Interviewer: The target is a C4-type zinc ribbon domain-containing protein from the FCB group, with this sequence: MNKVMEKLISLHDLDVMISDLANKDISRQEKKLGLYPEAAVAELRKMRDQLASTIDRKHRDMYDRLAGHYGNAVVPVVNQRCSGCLTQLPTAFFASPDRNDQVVTCPSCGRFIYWCD

The starting nanobody, numbered sequentially along its chain, is: QLQLVESGGGLVQAGGSMRLSCAASGFLLILSMGWHRQAPGKQRELVAKIYSGGTYYDDSVKGRFTISRDNTKNTVYLQMNSLKVEDTAVYYCAAKAMFASRRFDYWGQGTQVTVSS

Structure prediction before any mutation:
């Protein structure tokens, strides 16, 4: 898989993890056991910022714009469709055996797309 | 793909100290790193783990072993103090990583630690 695409997927994974943890309520019992989601979120945000700094400005700006507009920037292709906007992709997208070797975007919504096969 | 390279094993007298290192190479989001050990004729057991927001230690090593992480080198260390003959085992580095919303387990090849009386 293309190295920039790998980093964009991992950046999305981090953003999902941060969002999920940031929205958790902390029980009194979890605090007594020293389990603090805020500490985990802060460390994940540091990891997120470090990863983002390794992505070139063009792709970072695209990611941020797409995430700000849609709530996600990177989505899998499912059943020959962009799983972000549900538009069916042109047949040419499925003919290449190396389709994950480049940074690819949905021609309809512009999100980054990848194949999980 | 993630590769784990262990170092630092060998022979030590009881009461002595030893430091193991595990360097991760490759690109993946690493959720946790840690150490397992397997003594002859026994099942592999978790010794220590470090993750965002905390650490874990098996009761048999608490107060004697310390896990630490150098995020700039993507390396985890196990400082083993007050070593006992019962600590004799093959020590395996382990990592849990995430990619494209999937979780993966990776293992090093192991390093022998022998504690003589």
């Amino acid at each position: 898989m293309n190295k920039v695409m790998e980093k964009l997927i991992s950046l999305h994974d981090l953003d999902v993890m941060i969002s999920d943890l940031a929205n958790k309520d902390i029980s009194r019992q979890e605090k007594k056991l020293g389990l603090y989601p805020e500490a985990a979120v802060a460390e994940l945000r540091k990891m997120r910022d470090q990863l983002a700094s390794t992505i070139d400005r063009k792709h970072r700006d695209m990611y941020d714009r797409l995430a700000g507009h849609y709530g996600n920037a990177v989505v899998p292709v499912v059943n020959q469709r962009c799983s972000g906007c549900l538009t069916q992709l042109p047949t040419a997208f499925f003919a290449s055996p190396d389709r994950n070797d480049q940074v690819v975007t949905c021609p309809s919504c512009g999100r980054f797309i990848y194949w999980c096969d | 793909q993630l590769q784990l390279v262990e170092s630092g094993g060998g022979l030590v007298q009881a009461g002595g100290s030893m430091r193991l290192s595990c360097a991760a190479s490759g690109f993946l989001l690493i959720l946790s790193m840690g150490w397992h050990r397997q003594a002859p004729g026994k099942q592999r057991e978790l010794v220590a783990k470090i993750y965002s927001g905390g650490t874990y230690y098996d009761d048999s090593v608490k107060g004697r072993f310390t896990i630490s992480r150098d995020n700039t080198k993507n390396t985890v260390y196990l400082q083993m103090n007050s070593l006992k003959v019962e600590d004799t085992a093959v020590y395996y580095c382990a990592a849990k990583a995430m990619f494209a919303s999937r979780r993966f387990d990776y293992w090093g090849q192991g390093t022998q630690v022998t504690v003589s009386s």

Designer: Every structure and every shift in binding described here is computed rather than measured.

Interviewer: The first candidate is F99L, in the binder's CDR3. What happens?

Designer: F99 rests against the target's M1, E6 and I9. With leucine, predicted binding is weaker, so F99 stays. The candidate cannot be placed on the target with confidence, but I infer that this patch suits a broad aromatic ring better than a smaller aliphatic side chain.

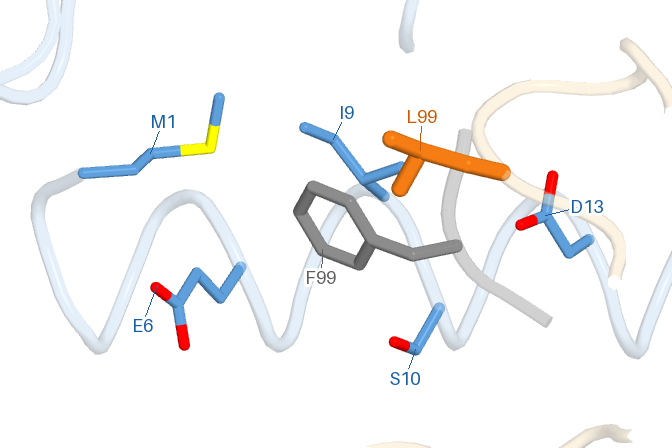
F99L is shown beside target M1, E6, I9, S10 and D13, with the old side chain gray, the new one orange and target residues blue. Each close-up shows one of several predicted models, with close polar atoms joined by dashes; the text counts only contacts that most of the models share.

Interviewer: What about S101G, in the same loop?

Designer: S101 hydrogen-bonds through its backbone to target D13. Predicted affinity rises, and this becomes the parent sequence, on which the next changes are made. Glycine keeps the bond, which needs no side chain, while a salt bridge between the binder's framework R69 and target E43 disappears. These contacts don't explain the gain.

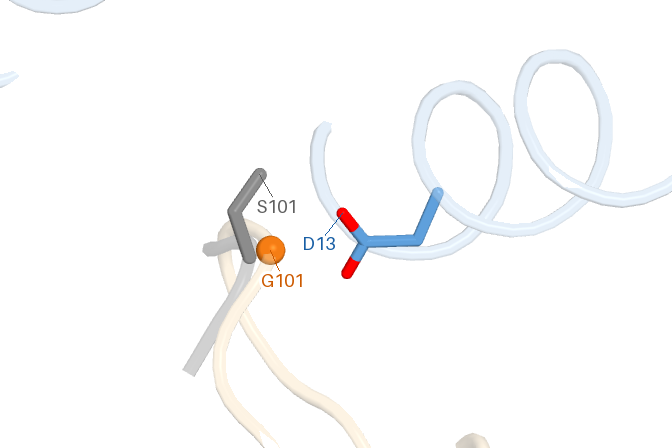
S101G is shown with target D13.

Interviewer: Next is L29V/S52L, spanning CDR1 and CDR2. How does it compare?

Designer: In the parent sequence, L29 touches target L14, and S52 touches target E43. Predicted binding is much stronger, and both changes carry forward. V29 meets target S10 as well as L14, L52 settles against target A40 and L44, and binder G53 gains a backbone hydrogen bond to E43. Leucine plausibly suits that nonpolar helix surface better than serine, though this candidate cannot divide the credit between the changes.

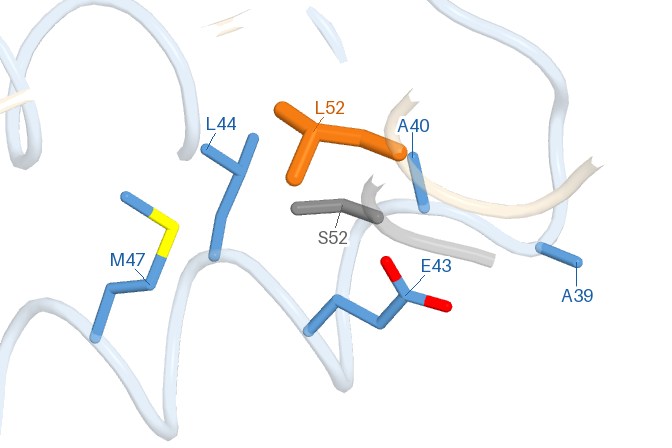
S52L is shown with target A39, A40, E43, L44 and M47.

Interviewer: And F104Y, in CDR3?

Designer: F104 has no consistent contact with the target. Predicted affinity is essentially unchanged, so the parent sequence keeps phenylalanine. Tyrosine makes no lasting contact either, and its added hydroxyl presumably has no partner on the target.

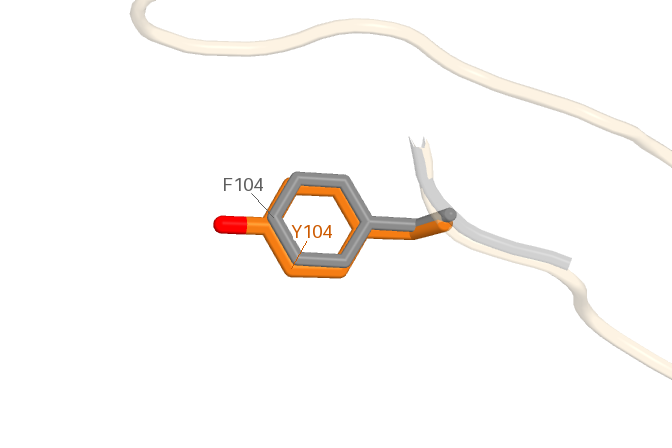
F104Y is shown with no target residue near enough to draw.

Interviewer: What does L52D do?

Designer: L52 lies against target A40 and L44. Predicted affinity falls sharply, and leucine stays. No reliable binding arrangement emerges. The likely difficulty is that aspartate must shed water to sit on a nonpolar patch, and its negative charge would also be close to that of target E43.

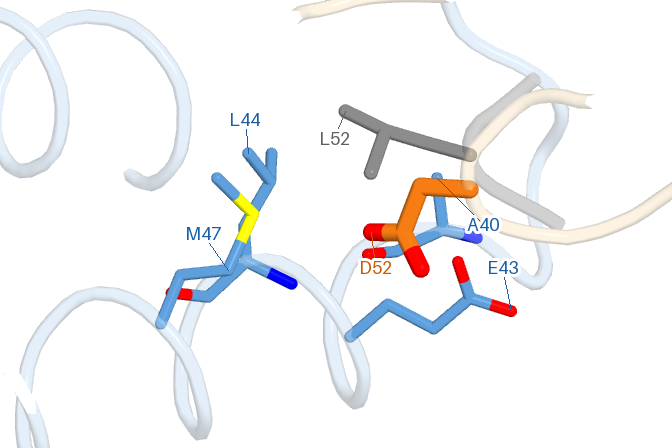
L52D is laid onto the parent's pose, beside target A40, E43, L44 and M47.

Interviewer: G53N/G101R replaces a glycine in each of CDR2 and CDR3. What follows?

Designer: Both make backbone hydrogen bonds, G53 to target E43 and G101 to target D13. The pair gives weaker predicted binding, and neither is kept. R101 retains the D13 bond. N53 loses the E43 bond and touches target A39, while binder N71 picks up a hydrogen bond to E43. Disturbing CDR2 may be the cost, but the arginine could contribute too.

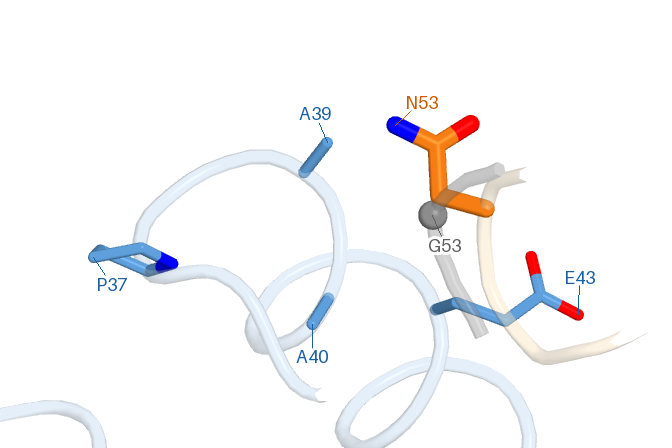
G53N is shown with target P37, A39, A40 and E43.

Interviewer: How does a positive charge fare at binder position 52, with L52R?

Designer: It replaces the leucine covering target A40 and L44. Predicted binding is far weaker, so the parent sequence stands. The binder shifts on the target, R52 finds no stable partner, and binder G53 loses its bond to target E43. Arginine might in principle pair with that glutamate, but the site appears to favor nonpolar packing over either charge.

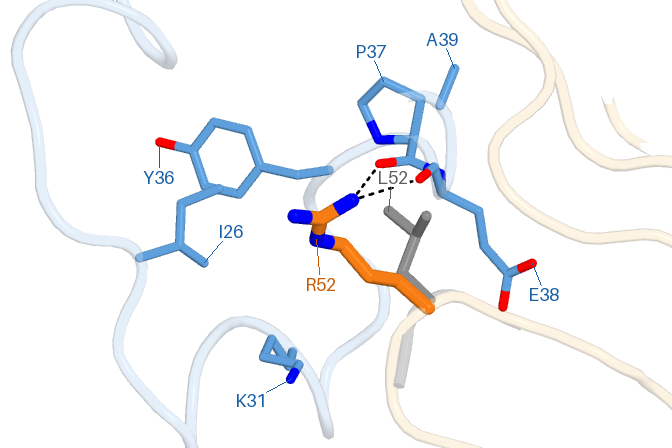
L52R is shown with the parent binder laid onto the candidate's pose, near target I26, K31, Y36, P37, E38 and A39.

Interviewer: Back in CDR1, what about V29T?

Designer: V29 contacts target S10 and L14. Predicted affinity falls, and valine is retained. T29 touches only L14. Nearby, binder L28 loses its contacts with target E6, K7 and S10, while binder F27 comes against E6. Threonine has nearly valine's shape but swaps a methyl for a hydroxyl, which probably suits L14 less well and alters how the loop sits.

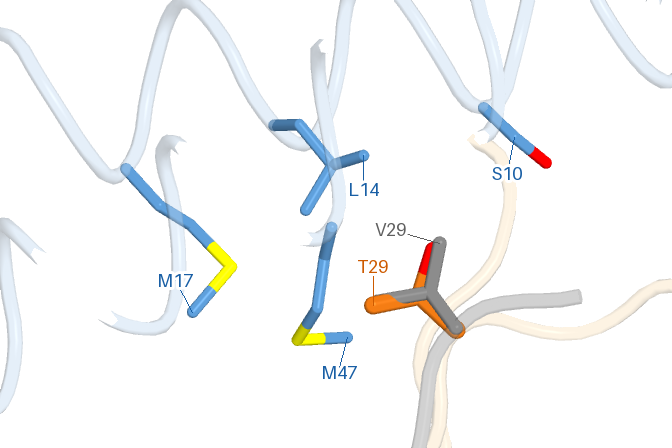
V29T is shown with target S10, L14, M17 and M47.

Interviewer: What comes of L52K/G101S?

Designer: L52 sits on target A40 and L44, and the G101 backbone bonds to target D13. There is a large fall in predicted affinity, and both changes are dropped. The complex is too uncertain to assign contacts. Serine has already fared worse than glycine at 101, and lysine fits the pattern of unfavorable charges at 52, so both may contribute.

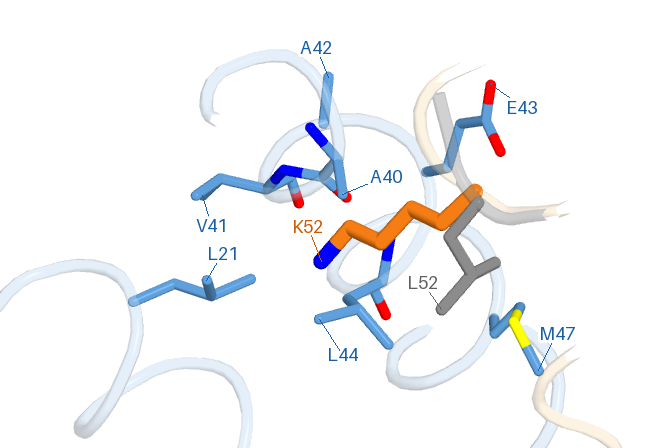
L52K is laid onto the parent's pose, with target residues including A40, E43, L44 and M47.

Interviewer: And A100Y, in CDR3?

Designer: A100 touches target Y114 and makes a backbone hydrogen bond to target D13. Predicted binding becomes much weaker, so alanine stays. Tyrosine keeps both interactions and also reaches target M1 and I9. However, binder F99 loses target M1 and E6, and binder L28 loses target K7. The large ring seems to gain its contacts by displacing residues that fit better.

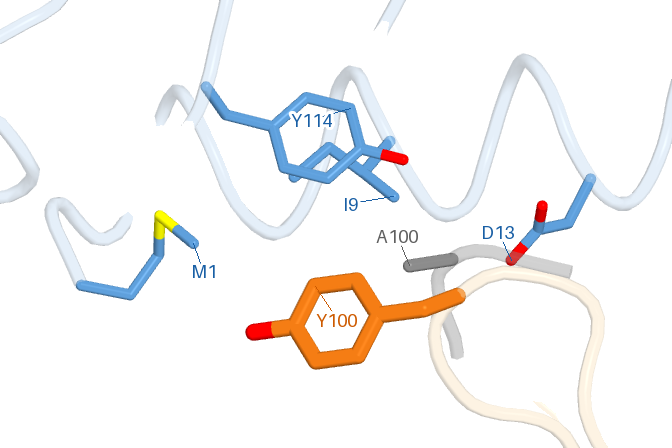
A100Y is shown with target M1, I9, D13 and Y114.

Interviewer: What happens with M98H, in that same loop?

Designer: M98 lies against target D13 and M17. Histidine makes predicted affinity fall steeply and is not kept. Its contacts are unclear because the binder has no dependable placement. My inference is that a flexible, nonpolar methionine can fit against M17 in a way that a rigid, more polar ring cannot.

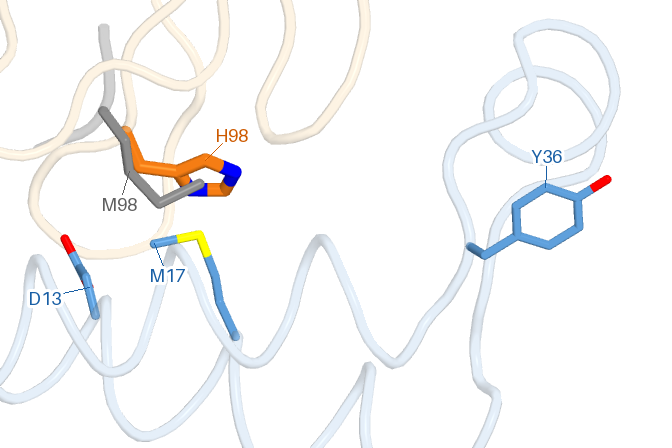
M98H is shown with target D13, M17 and Y36.

Interviewer: One position along, how does F99N fare?

Designer: F99 covers target M1, E6 and I9. With asparagine, predicted binding is far weaker, and phenylalanine remains. There is again no trustworthy arrangement to inspect. Leucine and asparagine both give up the ring, and asparagine also gives up hydrophobic character, so together they suggest that this patch favors a large nonpolar face.

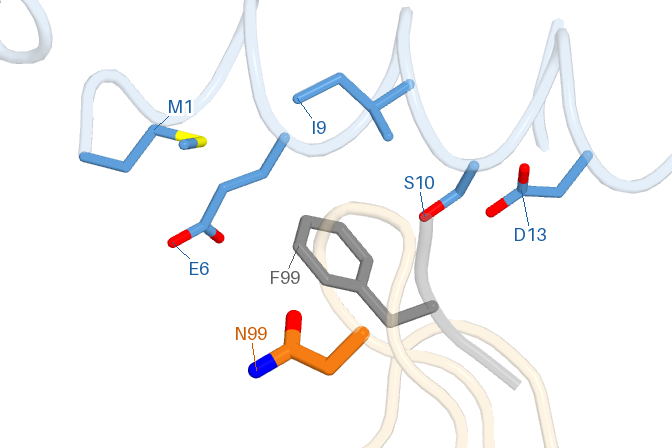
F99N is shown with target M1, E6, I9, S10 and D13.

Interviewer: L31I exchanges isomers in CDR1. What is the result?

Designer: L31 leans on target M17. Predicted affinity falls, so the parent sequence keeps leucine. Isoleucine still touches M17, but binder L28 loses its contact with target E6. Moving the branch closer to the backbone may nudge the loop, even though side-chain size is the same.

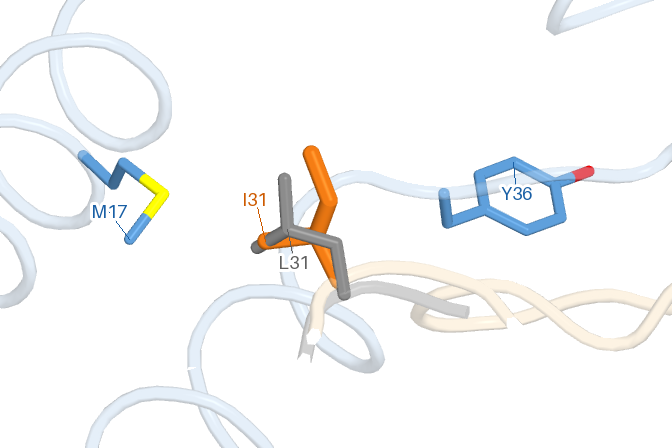
L31I is shown with target M17 and Y36.

Interviewer: What about an aromatic residue in CDR2, with L52Y?

Designer: The leucine's partners are target A40 and L44. Predicted binding is much weaker, and L52 stays. Tyrosine touches both of those and adds target E43 and M47, so lost contact is not the explanation. Perhaps its bulk or its hydroxyl fits poorly on a surface that accommodates a medium aliphatic side chain.

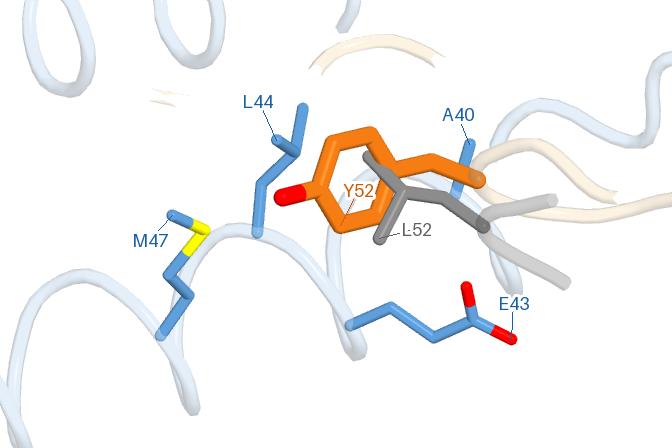
L52Y is shown with target A40, E43, L44 and M47.

Interviewer: How does R103I, in CDR3, turn out?

Designer: In the parent sequence, R103 hydrogen-bonds to target Y36. Predicted affinity falls a long way, and arginine is retained. The candidate has no convincing position on the target. Isoleucine lacks arginine's reach and side-chain hydrogen-bond donors, so losing that bond is a plausible cause, although an effect on loop shape is also possible.

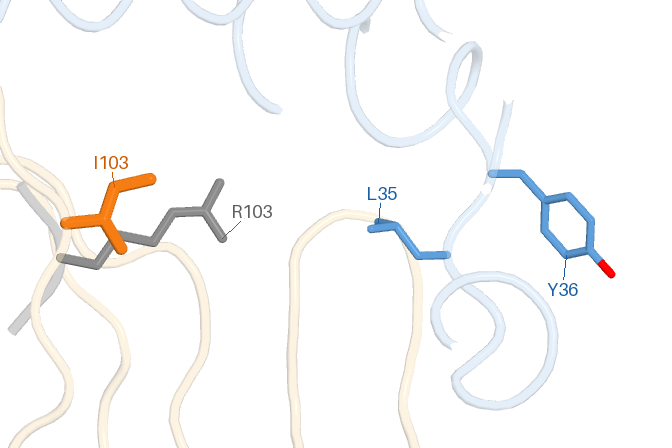
R103I is shown with target L35 and Y36.

Interviewer: And G53M on its own?

Designer: G53 supplies the CDR2 backbone bond to target E43. The result is far weaker predicted binding, so glycine stays. Methionine touches target A40, but the bond is gone, as it is with asparagine at this position. That suggests a side chain here keeps the backbone from approaching E43 in the same way.

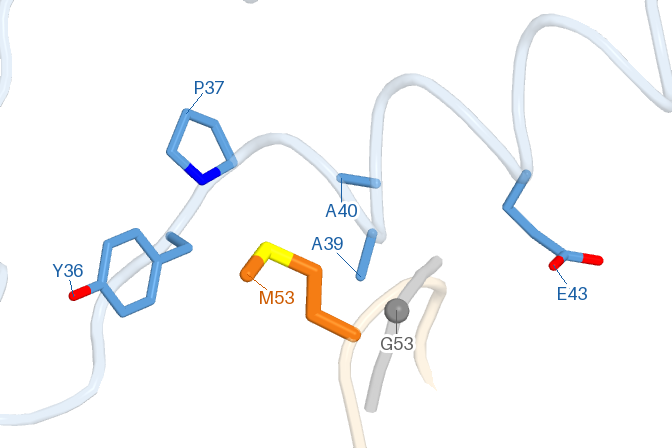
G53M is shown with target Y36, P37, A39, A40 and E43.

Interviewer: What does I30W do in CDR1?

Designer: I30 only grazes target M47. Predicted binding is stronger, and W30 joins the parent sequence. Tryptophan also makes just a glancing contact with M47, so the contacts leave the gain unexplained. It might influence how the loop is held, but that is conjecture.

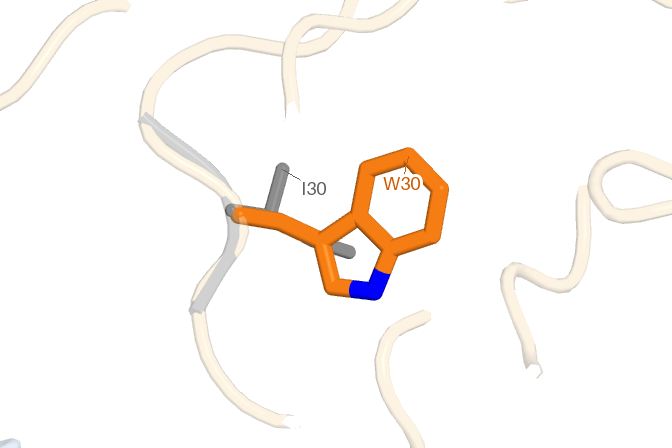
I30W is shown with no target residue near enough to draw.

Interviewer: V29L restores the starting residue next door. How does that compare?

Designer: In this parent sequence, V29 touches target L14. Predicted affinity falls, and valine is kept. Leucine touches L14 as well, so the difference may lie in how a shorter side chain fits against the helix. This isolates a benefit of valine, at least alongside W30, which the earlier paired change could not show.

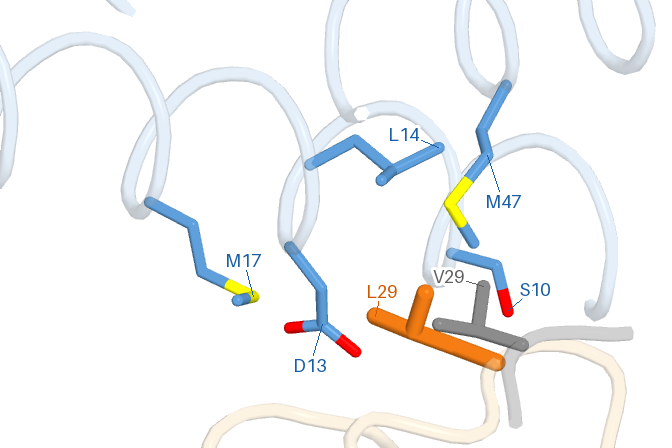
V29L is shown with target S10, D13, L14, M17 and M47.

Interviewer: What about G101M, in CDR3?

Designer: G101 bonds through its backbone to target D13. Predicted affinity holds about level, and the parent sequence keeps glycine. Methionine preserves the bond and adds packing against target D13 and V16, with no clear net benefit. The position apparently has room for a side chain, so small size alone is unlikely to explain glycine's advantage over serine.

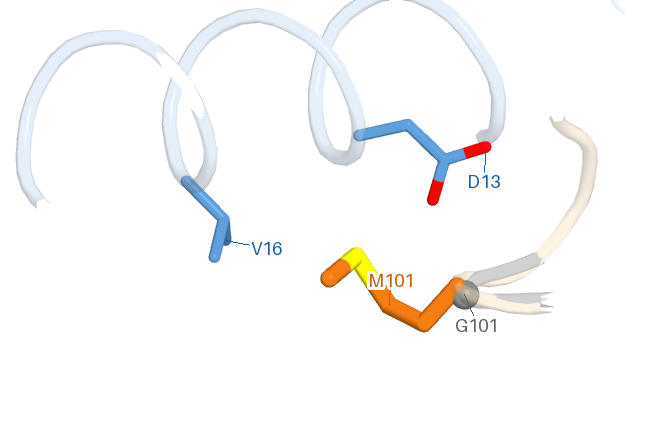
G101M is shown with target D13 and V16.

Interviewer: Which candidate ranks best overall?

Designer: The one carrying L29V/I30W/S52L/S101G, whose predicted binding is much stronger than the starting nanobody's and whose interface is modelled with confidence. Its sequence is: QLQLVESGGGLVQAGGSMRLSCAASGFLVWLSMGWHRQAPGKQRELVAKIYLGGTYYDDSVKGRFTISRDNTKNTVYLQMNSLKVEDTAVYYCAAKAMFAGRRFDYWGQGTQVTVSS

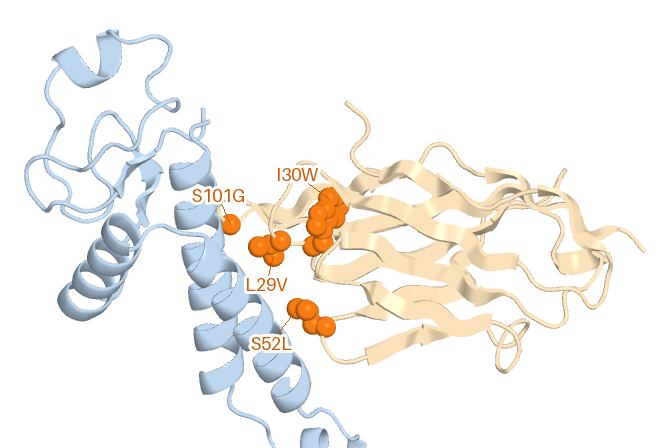
The whole complex is shown with the target pale blue, the binder pale orange and the side chains that differ from the start as orange spheres.

Interviewer: So what does this target want from a binder?

Designer: The predictions favor well-fitted nonpolar side chains on its helices, supported by backbone hydrogen bonds to its acidic residues. In CDR3, that means aromatic F99 over target M1, E6 and I9, flexible M98 against target D13 and M17, and small A100 beside target Y114. The backbones of binder residues 100 and 101 bond to D13, with glycine or methionine serving about equally at 101.

In CDR1, L28 lies on target E6, K7 and S10, compact V29 on target L14, and L31 on target M17. Tryptophan is favored over isoleucine at binder position 30, for unclear reasons. In CDR2, the preference is for leucine at 52, against target A40 and L44. The predictions also favor keeping binder G53 and R103, although their hydrogen bonds in an earlier parent sequence are not among the best candidate's modelled contacts.

They argue against a charge or tyrosine at binder position 52, bulk at 53 or 100, and more polar replacements at 29, 98 or 99. Even similar nonpolar residues, such as leucine at 29 or isoleucine at 31, weaken predicted binding, and touching more of the target does not by itself make predicted affinity rise.